# Nanobody design against a Pseudonocardiaceae histidine kinase

Target histidine kinase, possibly a single domain: MTGFLRRTLRWINARPTRLRDPGAVFSQRREELEQVLHDGPALRASSLALELALISMSANDPSLRARIDTAQTGVQQMLDELRNLGERLYPPVLRSSGIESAVRTVAEKQRVLLTLDVLSGESDLITQSRACLLIADHLRSLRPGTAATVKVRGSRKFVRVSITHQVQDQPEPKRHWAVIRCG

Starting nanobody, numbered sequentially along the chain: QVQLVESGGGLVQAGGSLRLSCAASESISSFYSVGWFRQAPGPEREFVATILIRISKAYYRNSVKGRFTISRDNAKNTVYLQMNNMKPEDTAVYYCAAARSWGTVPAESYDYWGQGTQVTVSS

Predicted complex (target, then binder):
Amino acid sequence: MTGFLRRTLRWINARPTRLRDPGAVFSQRREELEQVLHDGPALRASSLALELALISMSANDPSLRARIDTAQTGVQQMLDELRNLGERLYPPVLRSSGIESAVRTVAEKQRVLLTLDVLSGESDLITQSRACLLIADHLRSLRPGTAATVKVRGSRKFVRVSITHQVQDQPEPKRHWAVIRCG
Amino acid sequence: QVQLVESGGGLVQAGGSLRLSCAASESISSFYSVGWFRQAPGPEREFVATILIRISKAYYRNSVKGRFTISRDNAKNTVYLQMNNMKPEDTAVYYCAAARSWGTVPAESYDYWGQGTQVTVSS
Repeated sequence: MTGFLRRTLRWINARPTRLRDPGAVFSQRREELEQVLHDGPALRASSLALELALISMSANDPSLRARIDTAQTGVQQMLDELRNLGERLYPPVLRSSGIESAVRTVAEKQRVLLTLDVLSGESDLITQSRACLLIADHLRSLRPGTAATVKVRGSRKFVRVSITHQVQDQPEPKRHWAVIRCG
Repeated sequence: QVQLVESGGGLVQAGGSLRLSCAASESISSFYSVGWFRQAPGPEREFVATILIRISKAYYRNSVKGRFTISRDNAKNTVYLQMNNMKPEDTAVYYCAAARSWGTVPAESYDYWGQGTQVTVSS
């Protein structure tokens, strides 16, 4: 392969890839579904876990206690699954602590080595939610141990997102970008 | 930072009543659950009661069920533990605890803790 072809392939492979903004309606639907999950099945499972724990504490029959403890383990596993699903739909930390905290939490759970730089103080919460979901979904696609740099820049009309990360077996990092229009 | 401050502890005769208060530095509605634990002389902190804030449903350790009532006043950001028909075995330091997500019976499921208030029941 000639040097011209090799250089051309490097340029094509190095080009930034655009990430698609899910839009305000779809992002709001994800938040609503997480709230339904949290207030419905997760709350009911929490009530069951409380009842089982209290029954176990008062049970005198060792074989009955063992069966209750097995059921309690099953309910706790279901709560963990519901929590994981809810966080993938919409990170609850975003609502309470903002985009920077939410992105760091996702990176920690995915074991991504994150460098994060956020300047987005003037953008609205719905636009920040769209940016957060876009970043979170991408970080979850990365292999554990990946080093990634995420930059977020907000203005009154736009939020710009940049994600750069190493890809195993490739010398060039991959670059991704998005521009999210407010409103 | 969330702060929880217990009050209302003290000395009471067996059969008597006390009301503990737990004042929170932010809205009670921001928590998933708020509960009470107690520690007698010894290593273990034991579950007493918890309330699931969204549905106002309370859960109690069996030894206090029927005698203790957990309640809340959202306007005052306060959770209460009404303790009636008290027994010497209720003597302990009582701690308020709050969970932002899914606190149940294990102490480890609670994120924020108060400093505790002493309750002593004399025979």

Nothing here is measured in a lab: all structures and effects on binding are computed predictions.

## 1. Binder positions 32 and 59

This variant swaps Y to R at position 32 (CDR1) and Y to L at position 59 (CDR2). Y32 touches target H38, L43 and S46, while Y59 lies against target S47, L50, E51 and L54; each hydrogen-bonds to its neighboring serine. Introducing the pair is predicted to lower binding, so the starting design remains the parent. No reliable pose emerges, and neither swap can be blamed alone.

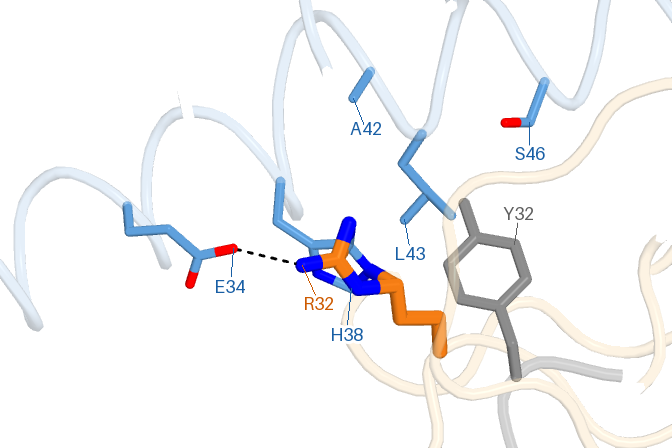
Y to R at position 32 beside target H38, L43 and S46, with the old side chain gray, the new one orange and the target blue. Here and below, any dashes link polar atoms that lie close in one sampled model; the description keeps to bonds found in a majority of the models.

## 2. Binder position 59

The swap is Y to R at position 59, replacing the ring that covers target L50 and L54. The variant should bind less tightly than the parent, by prediction, and is dropped. Its placement is uncertain, but a flexible, charged chain probably covers those leucines poorly, even with target E51 nearby.

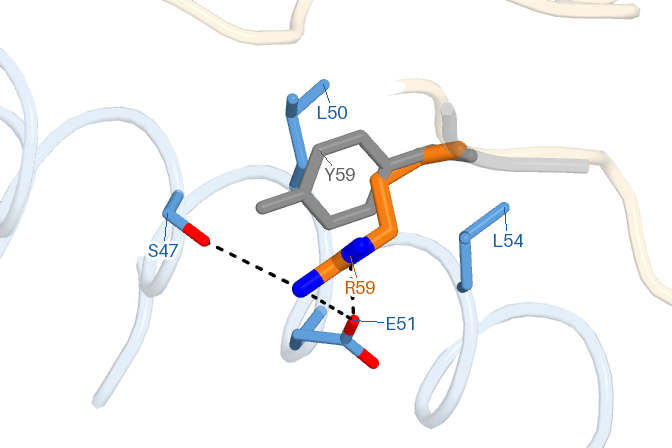
Y to R at position 59, with target S47, L50, E51 and L54.

## 3. Binder position 101

In CDR3, S to Y at position 101 replaces a residue with no consistent target contact. The swap appears to improve predicted binding, and this variant becomes the parent. Y101 rests against target H38, R83, E87 and P92, and its backbone hydrogen-bonds to R83. The large ring likely fills space that serine leaves empty.

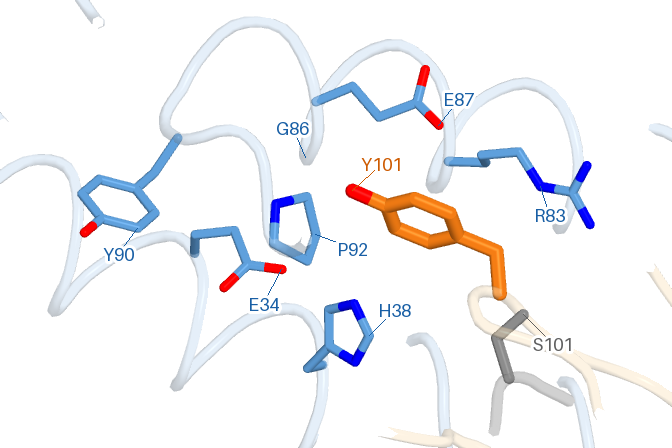
S to Y at position 101, with target H38, R83, E87 and P92.

## 4. Binder positions 52 and 101

L to W at position 52 accompanies Y to L at position 101. L52, in CDR2, touches target L43 and L50, and Y101 holds the contacts just described. Introducing both is expected to lower binding sharply, and the parent stays. The complex has no dependable pose. Crowding at 52 and loss of the ring at 101 are both plausible causes.

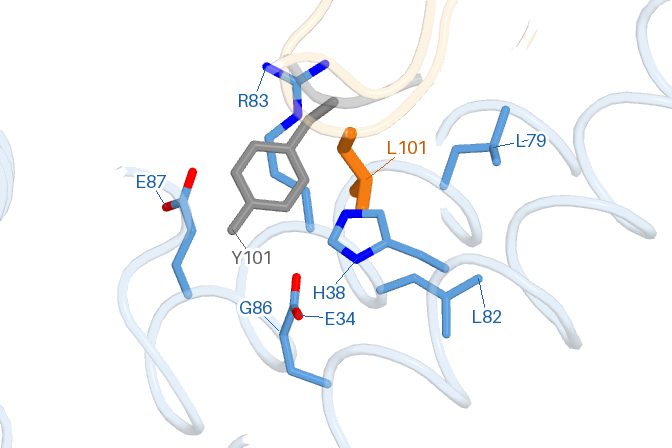
Y to L at position 101, with target H38, R83 and E87.

## 5. Binder position 59

Y to T at position 59 shortens the side chain spanning target S47, L50, E51 and L54. The modelled variant should bind far less tightly than the parent and is set aside. No trustworthy pose results. Threonine keeps a hydroxyl but is probably too short to cover this stretch of helix.

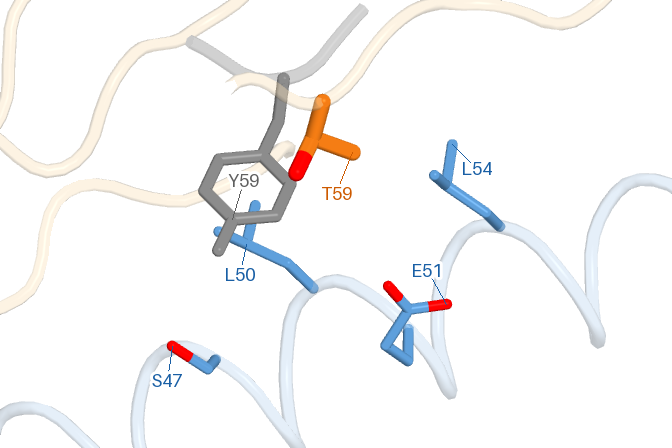
Y to T at position 59, with target S47, L50, E51 and L54.

## 6. Binder position 26

E to T at position 26 removes a CDR1 carboxylate that hydrogen-bonds to target S97. This appears to have little effect on computed binding, and the parent is kept. T26 makes no lasting contact, and binder R54 no longer packs against target D39. The bond to S97 seems dispensable.

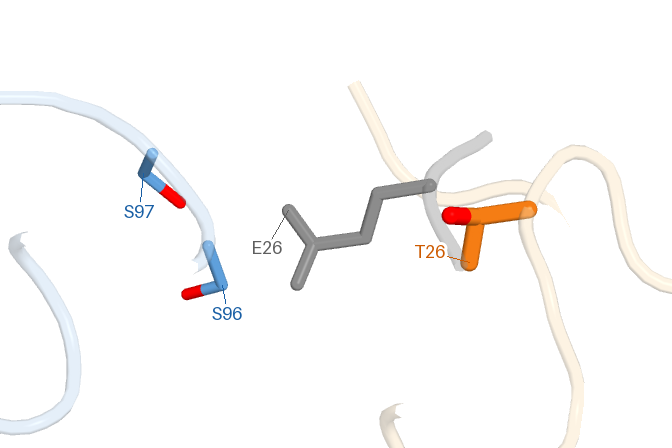
E to T at position 26, near target S96 and S97.

## 7. Binder position 32

The swap is Y to M at position 32. Y32 touches target H38, L43 and S46, and hydrogen-bonds to S46 and the backbone of A42 and L43. Introducing methionine is predicted to raise binding, making this the new parent.

M32 gives up those bonds and nestles against target H38, A42, L43 and S46. Elsewhere, binder K57 gains a salt bridge to target E51, binder R100 a backbone hydrogen bond to target H38, and binder R54 a contact with target L43, while binder W102 leaves target A42. A flexible nonpolar chain may let the neighboring loops settle better.

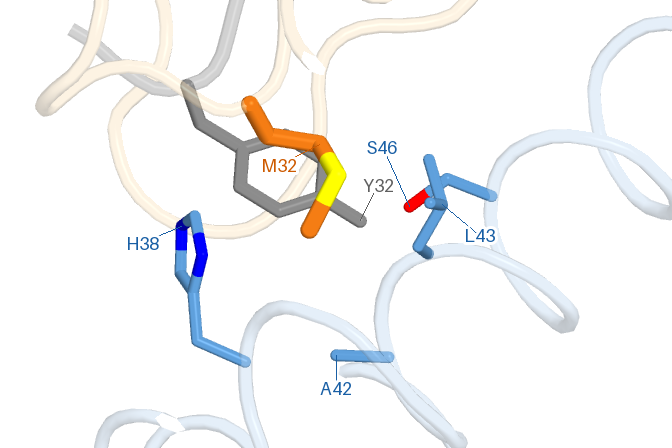
Y to M at position 32, with target H38, A42, L43 and S46.

## 8. Binder positions 32 and 111

M to W at position 32 is paired with D to E at position 111 (CDR3). M32 sits against target H38, A42, L43 and S46, and D111 forms a salt bridge with target R83. The variant should bind much less tightly in the prediction, so the parent stands.

Both new residues keep these partners, but binder L52 and R54 lose target L43, and the K57 salt bridge breaks. Tryptophan's bulk may displace CDR2, though the longer acid could also contribute.

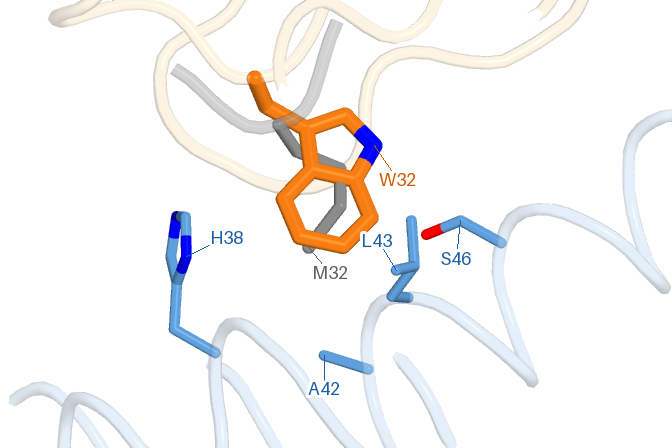
M to W at position 32, with target H38, A42, L43 and S46.

## 9. Binder position 101

Y to L at position 101 now comes alone. In this parent, Y101 touches target L37, H38, A42, L82 and R83, hydrogen-bonds to E34, and reaches S46 through its backbone. The swap appears to impair predicted binding and is not kept. L101 touches only target R83 and P92, suggesting that leucine lacks the reach and polar tip this site favors.

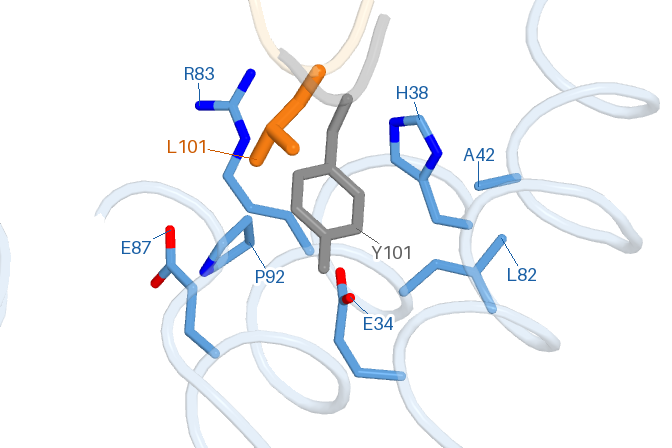
Y to L at position 101, with target E34, H38, R83 and P92.

## 10. Binder position 59

Y to F at position 59 removes the hydroxyl that bonds to target S47, from a ring lying on L50, E51 and L54. Introducing it is expected to leave binding intact, and the parent is unchanged. F59 packs against all four residues. Given the arginine and threonine results, the ring seems to matter more than the hydrogen bond.

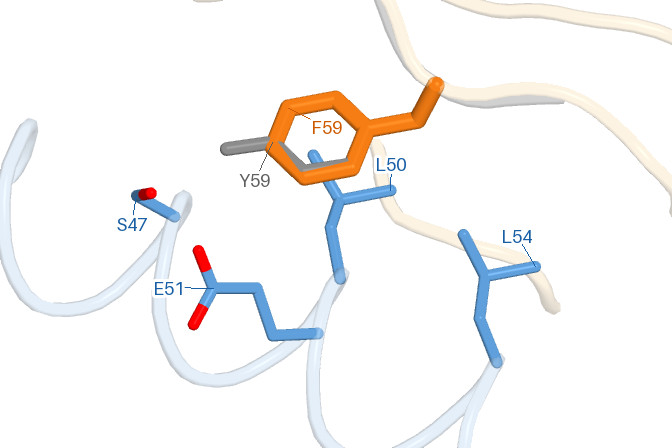
Y to F at position 59, with target S47, L50, E51 and L54.

## 11. Binder positions 100 and 101

This variant combines R to N at position 100 with Y to T at position 101. R100 touches target P92 and bonds to H38 through its backbone, while Y101 reaches from target E34 to R83. It should bind less tightly than the parent, as modelled, and is dropped. N100 keeps only the backbone bond, and T101 touches only target P92. Losing the ring is a likely cause, although the swaps are not separated.

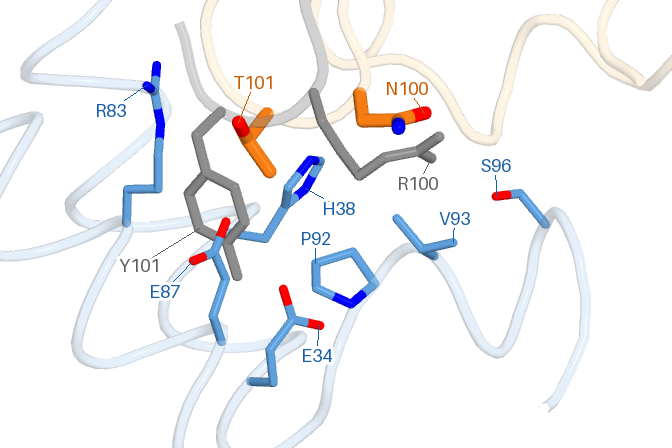
Y to T at position 101 and R to N at position 100, with target E34, H38, R83 and P92.

## 12. Binder position 30

S to H at position 30 enlarges a CDR1 residue that only grazes target H38. The swap appears to leave predicted binding about the same and is not carried forward. H30 touches target R95, a contact probably too peripheral to matter.

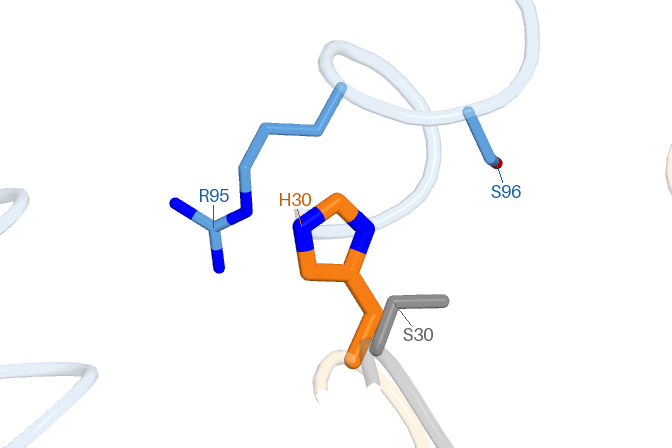
S to H at position 30, near target R95 and S96.

## 13. Binder positions 32 and 103

M to F at position 32 comes with G to A at position 103 (CDR3). M32 contacts target H38, A42, L43 and S46, and G103 just brushes target L50. Introducing the two is predicted to lower binding, so the parent remains.

F32 keeps the same neighbors and A103 adds a backbone hydrogen bond to target S46. However, binder K57, R100 and Y101 lose their links to target E51, P92 and E34, respectively. Either a rigid ring or a stiffer loop could shift the fit.

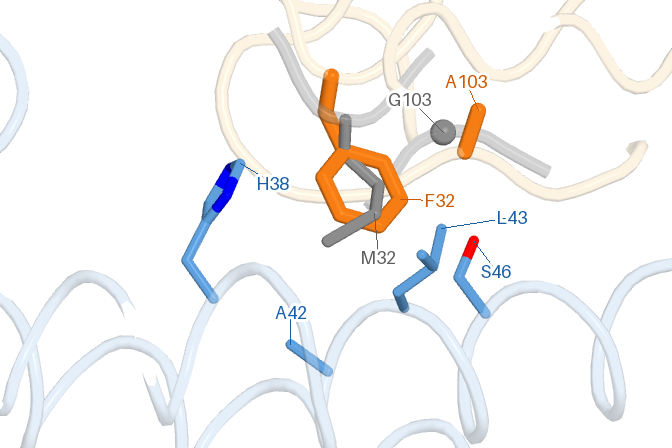
M to F at position 32 and G to A at position 103, with target H38, A42, L43 and S46.

## 14. Binder positions 52 and 104

The swaps are L to S at position 52 and T to S at position 104 (CDR3). L52 touches target L43, S47 and L50, and T104 touches target A49 and L50. The variant is expected to bind less tightly than the parent and is discarded. S52 hardly reaches the target, while S104 keeps target L50 and hydrogen-bonds to the A49 backbone. That bond probably cannot repay the lost nonpolar packing.

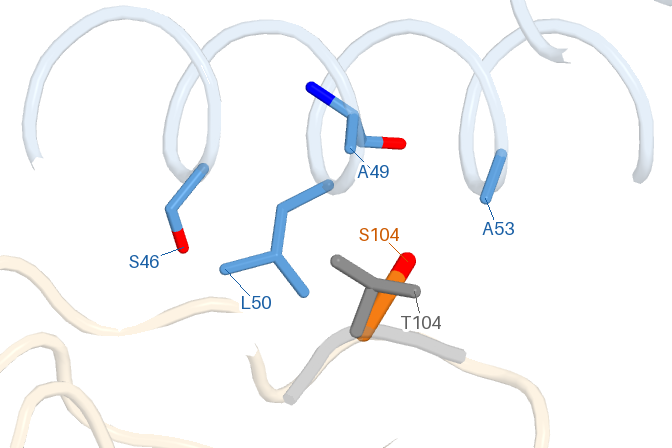
T to S at position 104, with target S46, A49, L50 and A53.

## 15. Binder positions 100 and 102

R to E at position 100 is joined by W to G at position 102, both in CDR3. R100 contacts target H38 and P92, while W102 lies against target L79, D80 and R83 and hydrogen-bonds to D80. The pair appears to improve computed binding, and the variant becomes the parent.

E100 keeps both contacts, and G102 only skims the target. The backbone bond of binder Y101 moves from target S46 to R83. Glycine may let the loop reseat, or the acid may suit the nearby target arginines, but the contacts do not settle which swap helps.

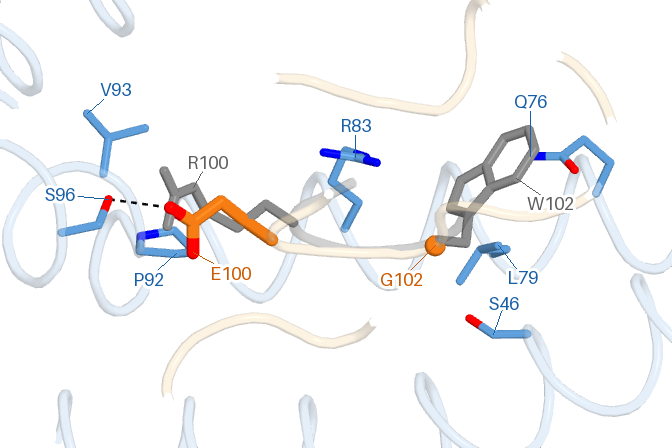
R to E at position 100 and W to G at position 102, with target S46, L79, R83 and P92.

## 16. Binder positions 54 and 59

R to V at position 54 (CDR2) accompanies Y to D at position 59. R54 forms a salt bridge with target D39, and Y59 bonds to target S47 while covering L50, E51 and L54. Introducing both is predicted to lower binding greatly, and the parent is retained.

V54 touches target D39 and L43 but cannot pair charges. D59 still meets the target leucines, yet sits close to the similarly charged E51. The lost bridge, missing ring and repulsion may all contribute.

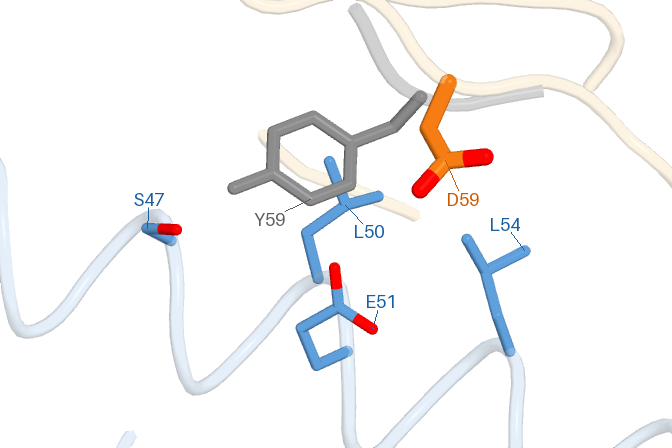
Y to D at position 59, with target S47, L50, E51 and L54.

## 17. Binder position 106

P to A at position 106 changes a CDR3 residue with no persistent target contact. The variant should bind about as well as the parent, by prediction, and is not adopted. A106 also stays clear of the target. Binder G102 gains a backbone bond to target S46 while binder T104 loses target L50, changes that may cancel.

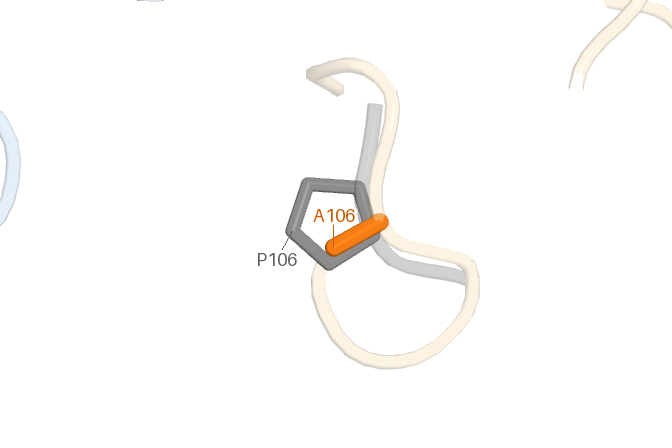
P to A at position 106, with no target residue close enough to draw.

## 18. Binder position 101

The swap is Y to K at position 101. Y101 hydrogen-bonds to target E34 and contacts L37, H38, A42, R83 and P92. Lysine appears to impair predicted binding severely, and the parent stays. K101 forms a salt bridge with target E34 but loses L37 and A42. Charge pairing seems a poor substitute for the ring's broad packing, particularly beside the positive target R83.

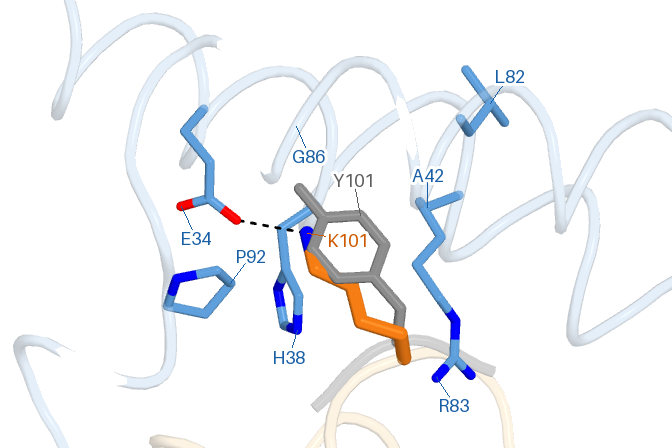
Y to K at position 101, with target E34, H38, A42, R83 and P92.

## The final design

Variant 15 is the best overall, with a confidently modelled interface and far better predicted binding than the start. It carries Y to M at position 32, R to E at position 100, S to Y at position 101 and W to G at position 102.

Final sequence: QVQLVESGGGLVQAGGSLRLSCAASESISSFMSVGWFRQAPGPEREFVATILIRISKAYYRNSVKGRFTISRDNAKNTVYLQMNNMKPEDTAVYYCAAAEYGGTVPAESYDYWGQGTQVTVSS

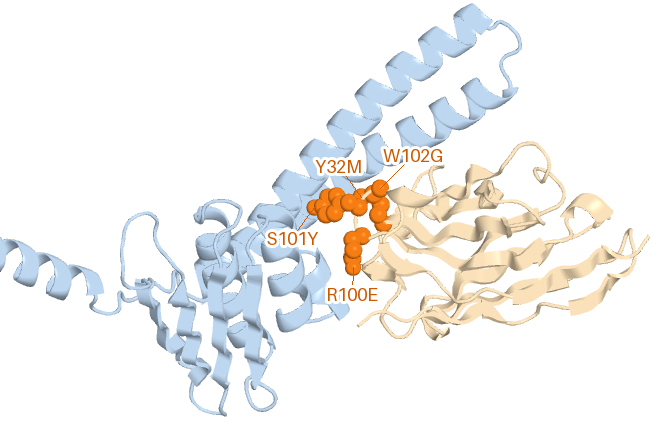
The whole final complex, with the target pale blue, the binder pale orange and the side chains that differ from the start as orange spheres.

## What this target wants

The predictions favor aromatic rings at two binder positions. At 101, tyrosine packs among target L37, H38, A42, R83 and P92, and outperforms serine, leucine and lysine. At 59, tyrosine or phenylalanine covers target L50 and L54. Between these sites, flexible methionine at 32 is preferred to tyrosine against target H38, A42 and L43.

Binder L52 and T104 add packing around target L50, while binder R54 and D111 pair with target D39 and R83, although none of the four is tested alone. Binder E100 and G102 are favored as a pair, and the swaps at 26, 30 and 106 matter little.

The predictions argue against small or charged replacements for either ring, even ones that offer a salt bridge. Extra bulk at 32 or 52 and shrinking 52 also look unfavorable, though that evidence comes only from paired swaps.